Scientist: The target is an archaeal type II toxin-antitoxin system RelE/ParE family toxin: MYQVELTKLAKQFLKKLSQQNAELILKKVHTLRDNPFPKLKKLKGSKLWRLRIANYRAVIDVIISGKKIRVLRIGHRKNIY

The starting antibody Fv, numbered sequentially along its heavy chain (HC) and light chain (LC), is: VH: QVQLVQSGAEVKKPGASVKVSCKGSGYFYTLQFIHWVRQAPGQRLEWIGEIVPVFDLDYYNQKFKGRVTLTVDISASTAYMELSSLRSEDTAVYYCARTNEELIEYRAMDVWGQGTLVTVSS VL: DVVMTQSPLSLPVTPGEPASISCRSSQSVVDSDGINILNWYLQKPGQSPQLLIYGASNRLSGVPDRFSGSGSGTDFTLKISRVEAEDVGVYYCMQGLQKPKTFGQGTKVEIK

This is the structural model for those sequences.
């Protein structure tokens, strides 16, 4: 299983949301532990990945050698890129 | 089968800090919330804050702003609450409680620790 | 903060008789999916609180059928169809929709 962690920026964004929307994102991010890649789309010209969560997007770094997934930032789909 | 076991009673002087532990009988690996709630003598239950152990993501009641710190040790399945700058009105039983993954939408606390009495006296 | 108000605060009951506890919130506790984020706890003498009802009306597994919850929005009721000696304690409603999560004053149920 992959260990999933949130950066300070990702945590700060979650703290601004309603509890319901934060829970939605946390549930989706938690699913990445078993098999992340089918749920992720590689960002063009980057080592980073994107996770789609309703109207939100997460920018994700996958560290295969350490079996770690880092959620670098989260934002509204209109504002994340 | 799931239990939350808390550390023992503490007596503190005003101005000191207290750190209460809450050990789960299973893994903190699932998506769950650990809450801290206190009950002063003859008073209602009061929510202090919560932590999501798997993400080390914490939320606080603003009433305790700057005095409470919630932490977790995932490998030890243990959550901690530290309350600083203690006052006599902080004398209470402190509980940890869990919201299991299946109950997140309801924010219901389905398992409670046995409570830890913290007495603040001069 | 959302204020939770219970009535009555003291409820002496003859064994075998029904009991009814009211809980009112100062704001709606309904989320965007229509779920009432309203939960009921029992604190028996000398014990930690225990969850009875979640989402206004759902009994937790292992809670006897004599307990039922109802209501929506701001007005909620817990009923015990036939009070037993083991039901003695303080009953709390709690809203979890808004932070801080808040509890009612409690209703002390005792055998008279």
């Amino acid at each position: 299983m992959y260990q999933v962690e949130l950066t300070k920026l990702a945590k700060q964004f979650l703290k601004k949301l309603s509890q319901q929307n934060a829970e939605l994102i946390l549930k989706k991010v938690h699913t990445l532990r078993d098999n992340p890649f089918p749920k992720l789309k590689k960002l063009k010209g980057s080592k980073l990945w994107r996770l789609r969560i309703a109207n939100y997007r997460a920018v994700i770094d996958v560290i295969i050698s350490g079996k770690k997934i880092r959620v670098l930032r989260i934002g509204h789909r209109k504002n994340i890129y | 089968q799931v239990q939350l076991v808390q550390s023992g009673a503490e007596v503190k002087k005003p101005g000191a800090s207290v750190k209460v532990s809450c050990k789960g009988s299973g893994y903190f690996y699932t998506l769950q919330f650990i809450h801290w709630v206190r009950q002063a003598p003859g008073q209602r239950l009061e929510w202090i804050g919560e932590i999501v152990p798997v993400f080390d993501l914490d939320y606080y009641n603003q009433k305790f702003k700057g005095r409470v710190t919630l932490t977790v040790d995932i490998s030890a399945s243990t959550a901690y609450m530290e309350l600083s700058s203690l006052r006599s009105e902080d004398t209470a039983v402190y509980y940890c409680a869990r919201t299991n993954e299946e109950l997140i939408e309801y924010r219901a606390m389905d398992v409670w620790g046995q409570g830890t009495l913290v007495t603040v006296s001069s | 903060d959302v204020v939770m108000t219970q009535s009555p605060l003291s409820l002496p009951v003859t064994p075998g008789e029904p009991a009814s506890i009211s809980c009112r919130s100062s704001q709606s506790v309904v989320d965007s999916d229509g779920i009432n984020i309203l939960n009921w706890y029992l604190q028996k003498p000398g014990q930690s609180p225990q969850l009875l009802i979640y989402g206004a009306s759902n009994r937790l597994s292992g809670v006897p059928d004599r307990f039922s919850g109802s209501g929506s929005g701001t007005d909620f009721t817990l009923k015990i169809s036939r009070v037993e000696a083991e039901d003695v304690g303080v009953y709390y409603c709690m809203q979890g929709l808004q932070k801080p999560k808040t509890f009612g004053q409690g209703t002390k149920v005792e055998i008279k």

Colleague: Every structure and change in binding here is predicted, not measured.

Scientist: LC D33N replaces a CDR-L1 aspartate that hydrogen-bonds to target Gln20. Is this variant expected to bind worse?

Colleague: No, better, and it becomes the working design. Asn33 only grazes Gln20, so the contacts don't explain the gain. Shedding a negative charge may make this site easier to shield from water.

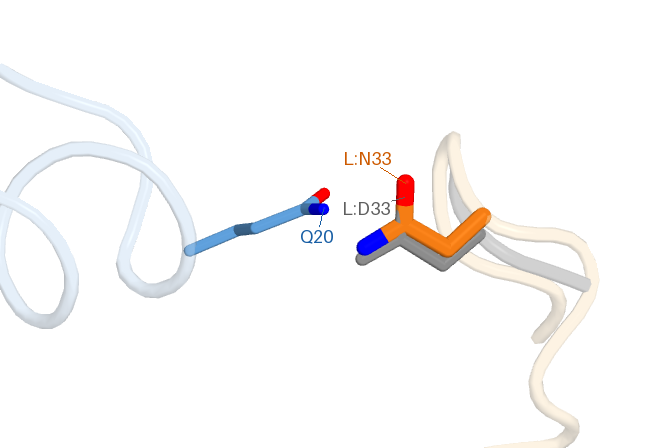
LC D33N beside target Gln20, with the old side chain gray, the new one orange and the target blue. Only one of the repeated predictions is pictured each time, with dashes for its possible hydrogen bonds; the description keeps to bonds found in a majority of the models.

Scientist: In CDR-H1, HC Leu31 rests against target Leu26, Lys27 and His30. In CDR-H2, HC Phe55 covers target Val4, Leu6, Leu26, Val29 and His30. Do L31V and F55Y together leave binding intact?

Colleague: No, they impair predicted binding. Val31 reaches only His30, while Tyr55 hydrogen-bonds to His30 but loses Val29. A shorter side chain and an added hydroxyl may suit this largely hydrophobic patch less well, though their effects can't be separated.

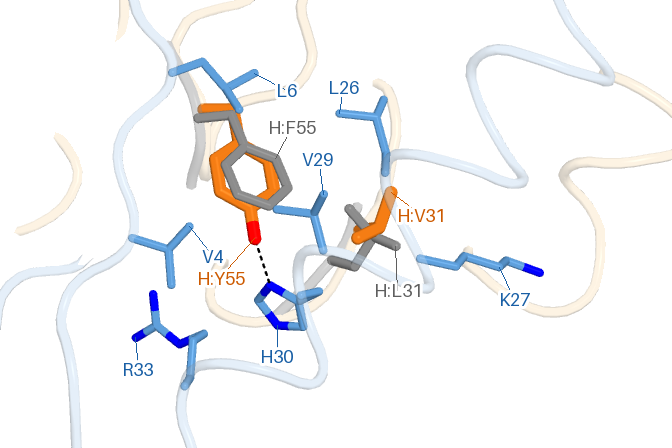
HC L31V and F55Y with target Val4, Leu6, Leu26, Lys27, Val29, His30 and Arg33.

Scientist: HC Glu105, in CDR-H3, just brushes target Glu23 and Lys27, and LC Ile37, in CDR-L1, has no stable contact. I only have budget for variants that improve binding. Does HC E105K with LC I37V qualify?

Colleague: It qualifies; predicted binding goes up, and both join the working design. Lys105 makes a backbone hydrogen bond to Glu23, LC Gly96 gains one to target Gln19, and Val37 stays uninvolved. Removing a negative charge near Glu23 plausibly helps, but I37V could contribute too.

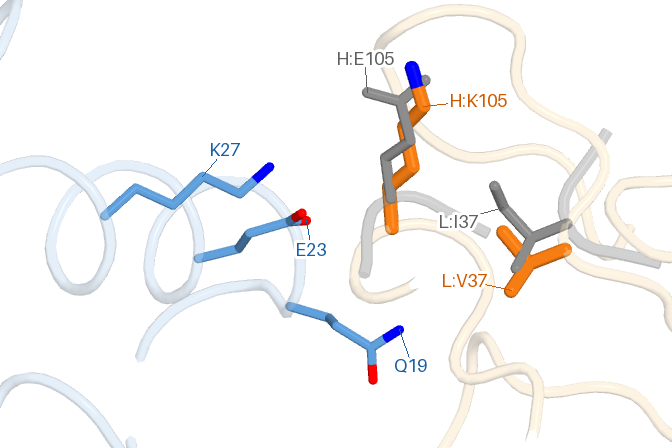
HC E105K and LC I37V with target Gln19, Glu23 and Lys27.

Scientist: HC K105P replaces that lysine, with its backbone bond to target Glu23. Does this variant show enhanced predicted affinity over the working design?

Colleague: No, diminished. The bond disappears, and neighboring HC Ile104 also leaves Glu23. Proline lacks a backbone NH and restricts the loop's shape, and either could be responsible.

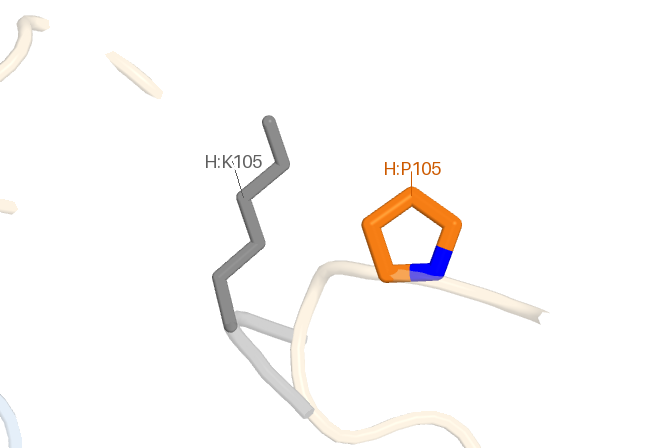
HC K105P, with the old binder laid onto the new pose and no target residue close enough to draw.

Scientist: HC Leu57, in CDR-H2, lies against target Lys11, Lys15 and Leu26, and HC Leu31 against Leu26, Lys27 and His30. Is the L31S and L57D variant a weaker or stronger partner?

Colleague: Much weaker, the prediction suggests. No reliable bound arrangement emerges, so new contacts are unknown. Polar side chains are probably poor substitutes for the leucines around target Leu26.

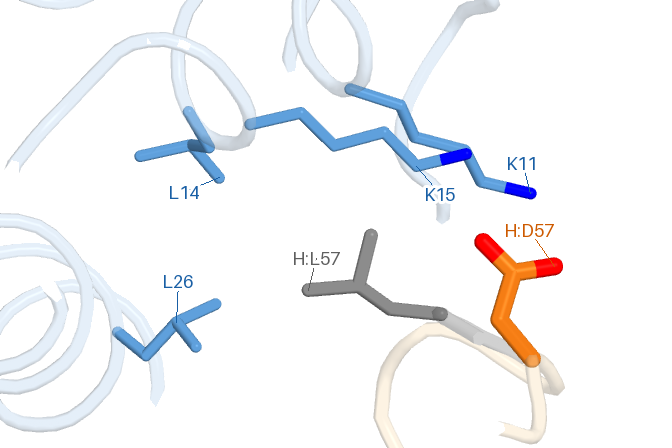
HC L57D with target Lys11, Leu14, Lys15 and Leu26.

Scientist: HC Tyr59, in CDR-H2, leans on target Lys15, and HC Arg107, in CDR-H3, on target Gln19. Is the Y59K and R107H variant predicted to bind more strongly?

Colleague: No, far more weakly, and its placement is uncertain. Lysine might repel Lys15, and histidine might lack arginine's reach.

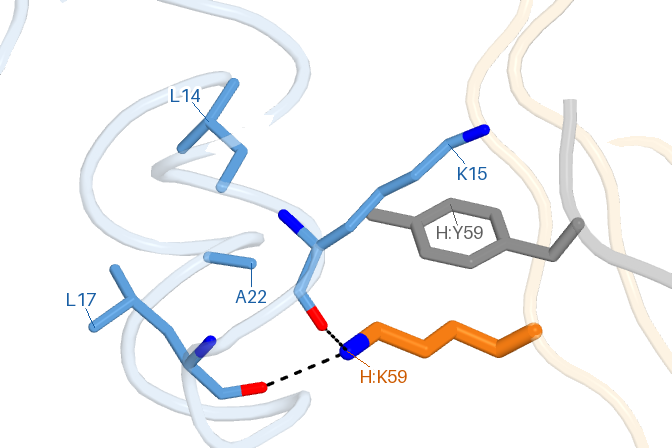
HC Y59K with target Leu14, Lys15, Leu17 and Ala22.

Scientist: HC L31G removes the side chain touching target Leu26, Lys27 and His30, while LC D31Y replaces a CDR-L1 aspartate lying against target Gln20. Is this variant going to bind worse?

Colleague: Yes, far worse by prediction, with no dependable complex to inspect. Glycine probably leaves a gap and loosens the loop, though the bulky tyrosine could also interfere.

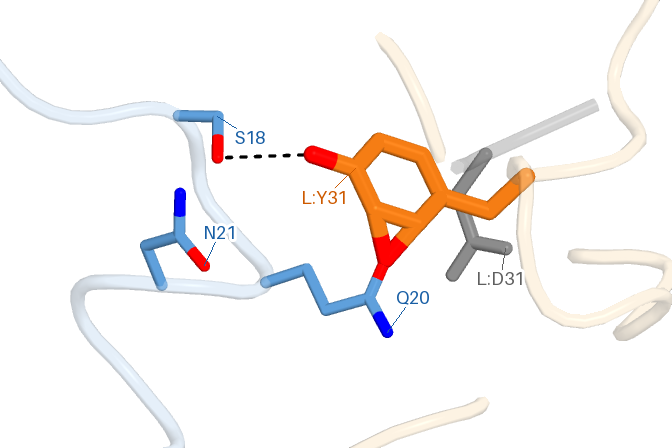
LC D31Y with target Ser18, Gln20 and Asn21.

Scientist: HC L31Y and F55K change the leucine and phenylalanine that share target Leu26 and His30. Do they leave binding intact?

Colleague: No, they severely impair computed binding, and the contacts can't be trusted. Burying lysine's charge in the hydrophobic patch would likely be costly, and tyrosine may be too large for the leucine's place.

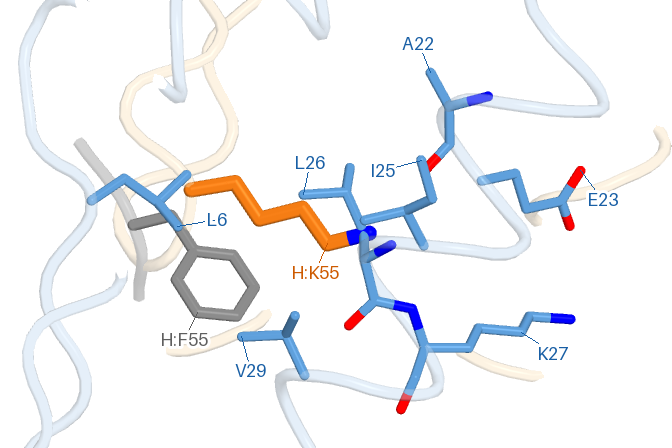
HC F55K laid onto the earlier design's pose, with target residues including Leu6, Leu26 and Val29.

Scientist: HC L31F puts a ring where leucine meets target Leu26, Lys27 and His30. LC K101P replaces a CDR-L3 lysine that hydrogen-bonds to target Gln19. Does this pair qualify for my budget?

Colleague: It doesn't; predicted binding falls sharply. Phe31 keeps the leucine's partners, but Pro101 loses Gln19, as does LC Gly96, although HC Arg107 gains a hydrogen bond there. Disturbance of CDR-L3 is a plausible cause, without clearing the phenylalanine.

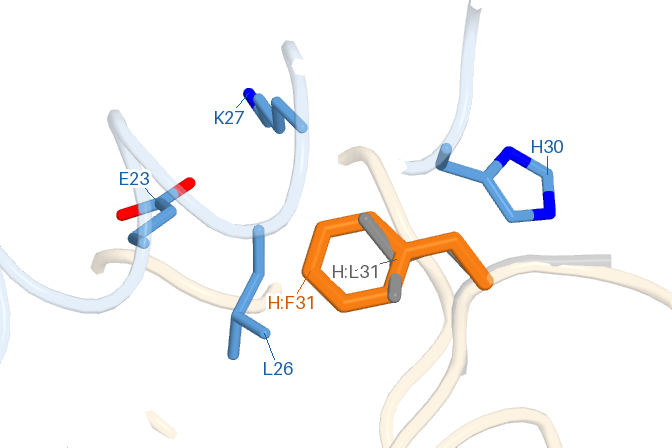
HC L31F with target Glu23, Leu26, Lys27 and His30.

Scientist: HC Thr30, in CDR-H1, skims target His30, and HC Arg107 rests on target Gln19. Does the T30H and R107N variant show enhanced affinity?

Colleague: No, modelled affinity is greatly diminished. The new histidine remains peripheral. Asn107 and LC Lys99 hydrogen-bond to Gln19, while LC Gly96 and Lys101 lose their bonds to it. The shorter, neutral asparagine may rearrange that network unfavorably, though it isn't tested alone.

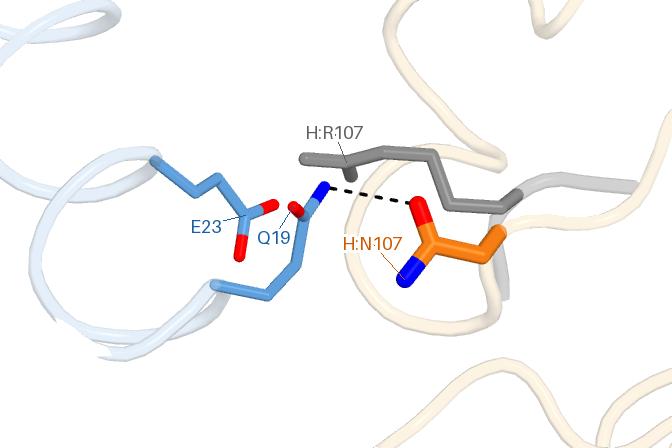
HC R107N with target Gln19 and Glu23.

Scientist: LC Leu97, in CDR-L3, hardly reaches target Gln19 and Gln20. Is the L97V variant a weaker or stronger partner?

Colleague: Weaker, according to the prediction, even though Val97 gains a backbone hydrogen bond to Gln19. The contacts don't account for that; perhaps leucine supports the loop's shape better.

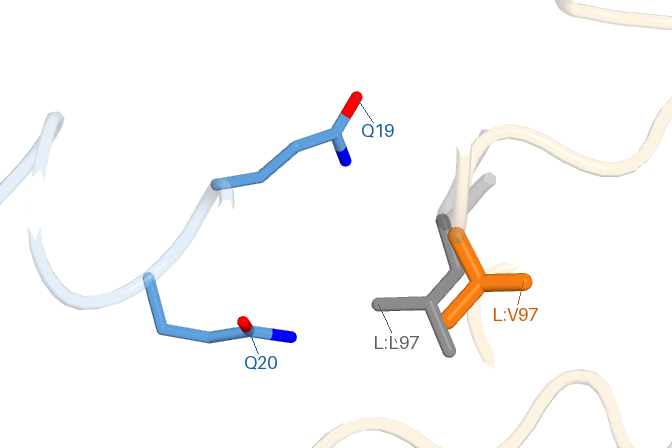
LC L97V with target Gln19 and Gln20.

Scientist: HC L31P replaces the leucine on target Leu26, Lys27 and His30, and HC R107N the arginine on target Gln19. Is this variant predicted to bind more strongly?

Colleague: No, much more weakly, without a credible bound position. Proline may distort CDR-H1, but R107N also appeared in another steep decline, so either could be responsible.

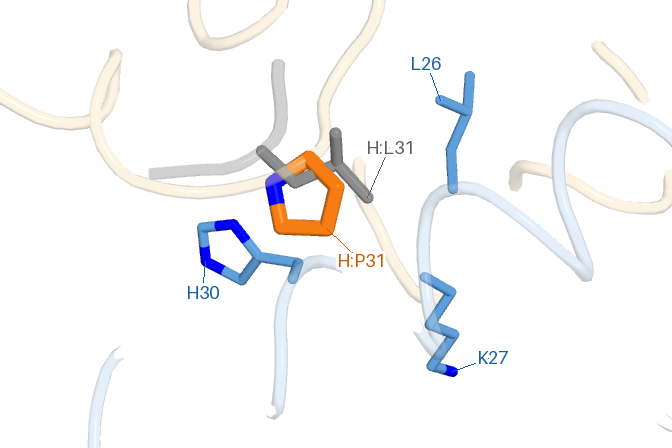
HC L31P with target Leu26, Lys27 and His30.

Scientist: LC K101Y swaps out the lysine that hydrogen-bonds to target Gln19. Is this variant expected to bind worse?

Colleague: No, about equally, so the working design keeps lysine. Tyr101 also hydrogen-bonds to Gln19 and lies against it, suggesting that the bond matters more here than the charge.

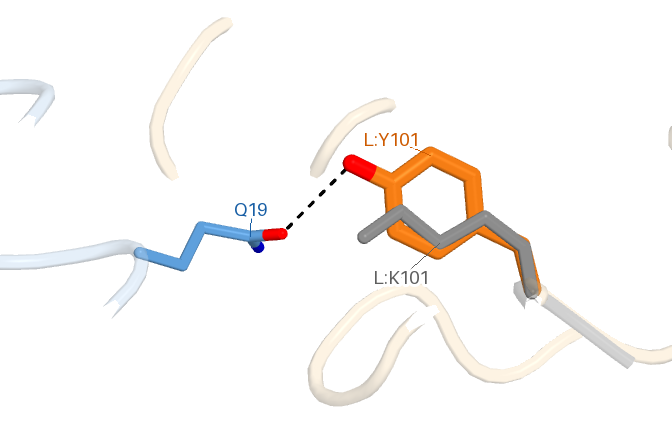
LC K101Y with target Gln19.

Scientist: In CDR-H2, HC Asp56 has a backbone hydrogen bond to target Lys11, and HC Tyr59 sits against target Lys15. Do D56E and Y59K leave binding intact?

Colleague: No, predicted binding suffers greatly. Both positions keep their contacts, but HC Asp58 loses its backbone bond to Lys15. A positive charge beside Lys15 may unsettle this stretch, consistent with the other Y59K variant, although neither isolates it.

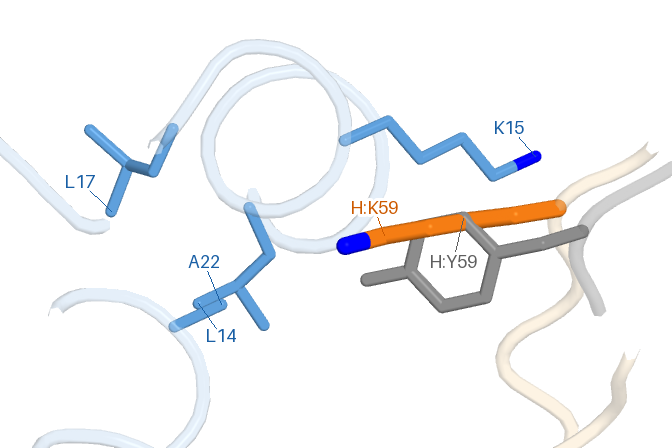
HC Y59K with target Leu14, Lys15, Leu17 and Ala22.

Scientist: HC K105R changes the lysine with the backbone bond to target Glu23. Does it earn a place in my budget?

Colleague: It doesn't; computed binding is flat, and lysine stays. Arg105 makes the same bond and carries the same charge, which probably makes them interchangeable.

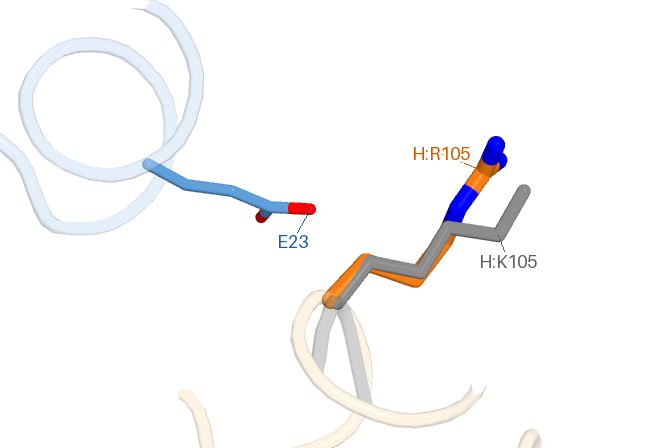
HC K105R with target Glu23.

Scientist: HC D56N and LC D31N neutralize aspartates, the first linked by a backbone bond to target Lys11, the second resting on target Gln20. Does this variant show enhanced affinity?

Colleague: Yes, predicted affinity is enhanced, and both enter the working design. Asn56 keeps the bond, while Asn31 only brushes Gln20. No new contact explains the gain. Reduced negative charge may help, but neither replacement can be credited alone.

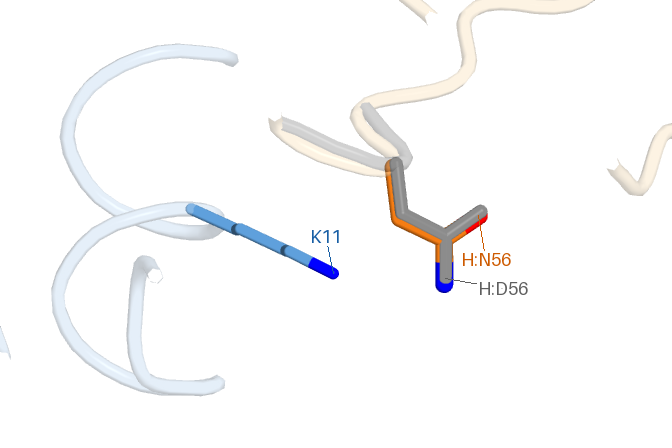
HC D56N with target Lys11.

Scientist: HC N56H replaces that asparagine at target Lys11, and HC Y59G removes the ring against target Lys15. Is this variant a weaker or stronger partner?

Colleague: Far weaker, as modelled. His56 retains the backbone bond, whereas Gly59 has no lasting contact. Losing the ring seems the likelier cause, though histidine may contribute.

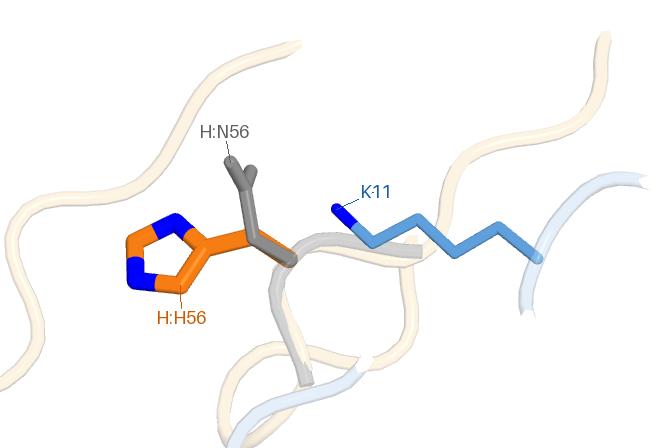
HC N56H with target Lys11.

Scientist: Which design comes out best overall?

Colleague: The one carrying HC D56N and E105K with LC D31N, D33N and I37V. It is predicted to bind far better than the start, with a confidently modelled interface: VH: QVQLVQSGAEVKKPGASVKVSCKGSGYFYTLQFIHWVRQAPGQRLEWIGEIVPVFNLDYYNQKFKGRVTLTVDISASTAYMELSSLRSEDTAVYYCARTNEELIKYRAMDVWGQGTLVTVSS VL: DVVMTQSPLSLPVTPGEPASISCRSSQSVVNSNGINVLNWYLQKPGQSPQLLIYGASNRLSGVPDRFSGSGSGTDFTLKISRVEAEDVGVYYCMQGLQKPKTFGQGTKVEIK

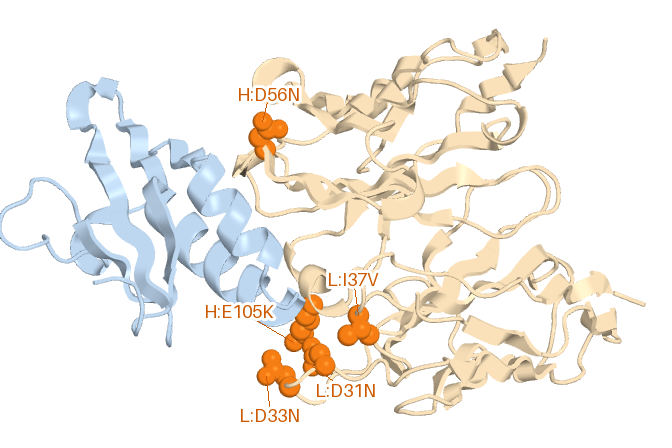
The whole final complex, with the target pale blue, the binder pale orange and side chains that differ from the start as orange spheres.

Scientist: What does this target want from a binder?

Colleague: The predictions favor a hydrophobic core of HC Leu31, Phe55 and Leu57. The phenylalanine spans target strand residues Val4 and Leu6 and helix residues Leu26, Val29 and His30, with the leucines alongside. Target Lys15 is met by a ring at HC Tyr59 and a salt bridge from HC Asp58. The long, positive HC Arg107 reaches target Gln19 and pairs with Glu23 in the final design, while LC position 101 suits a side chain that can hydrogen-bond to Gln19, either lysine or tyrosine.

Around that core, they favor fewer acidic side chains: asparagine at HC 56, LC 31 and LC 33, and lysine or arginine at HC 105. They argue against proline at HC 105 and valine at LC 97. They also discourage charge in the hydrophobic core and replacing HC Leu31, Tyr59 or Arg107, though those warnings rest on paired replacements.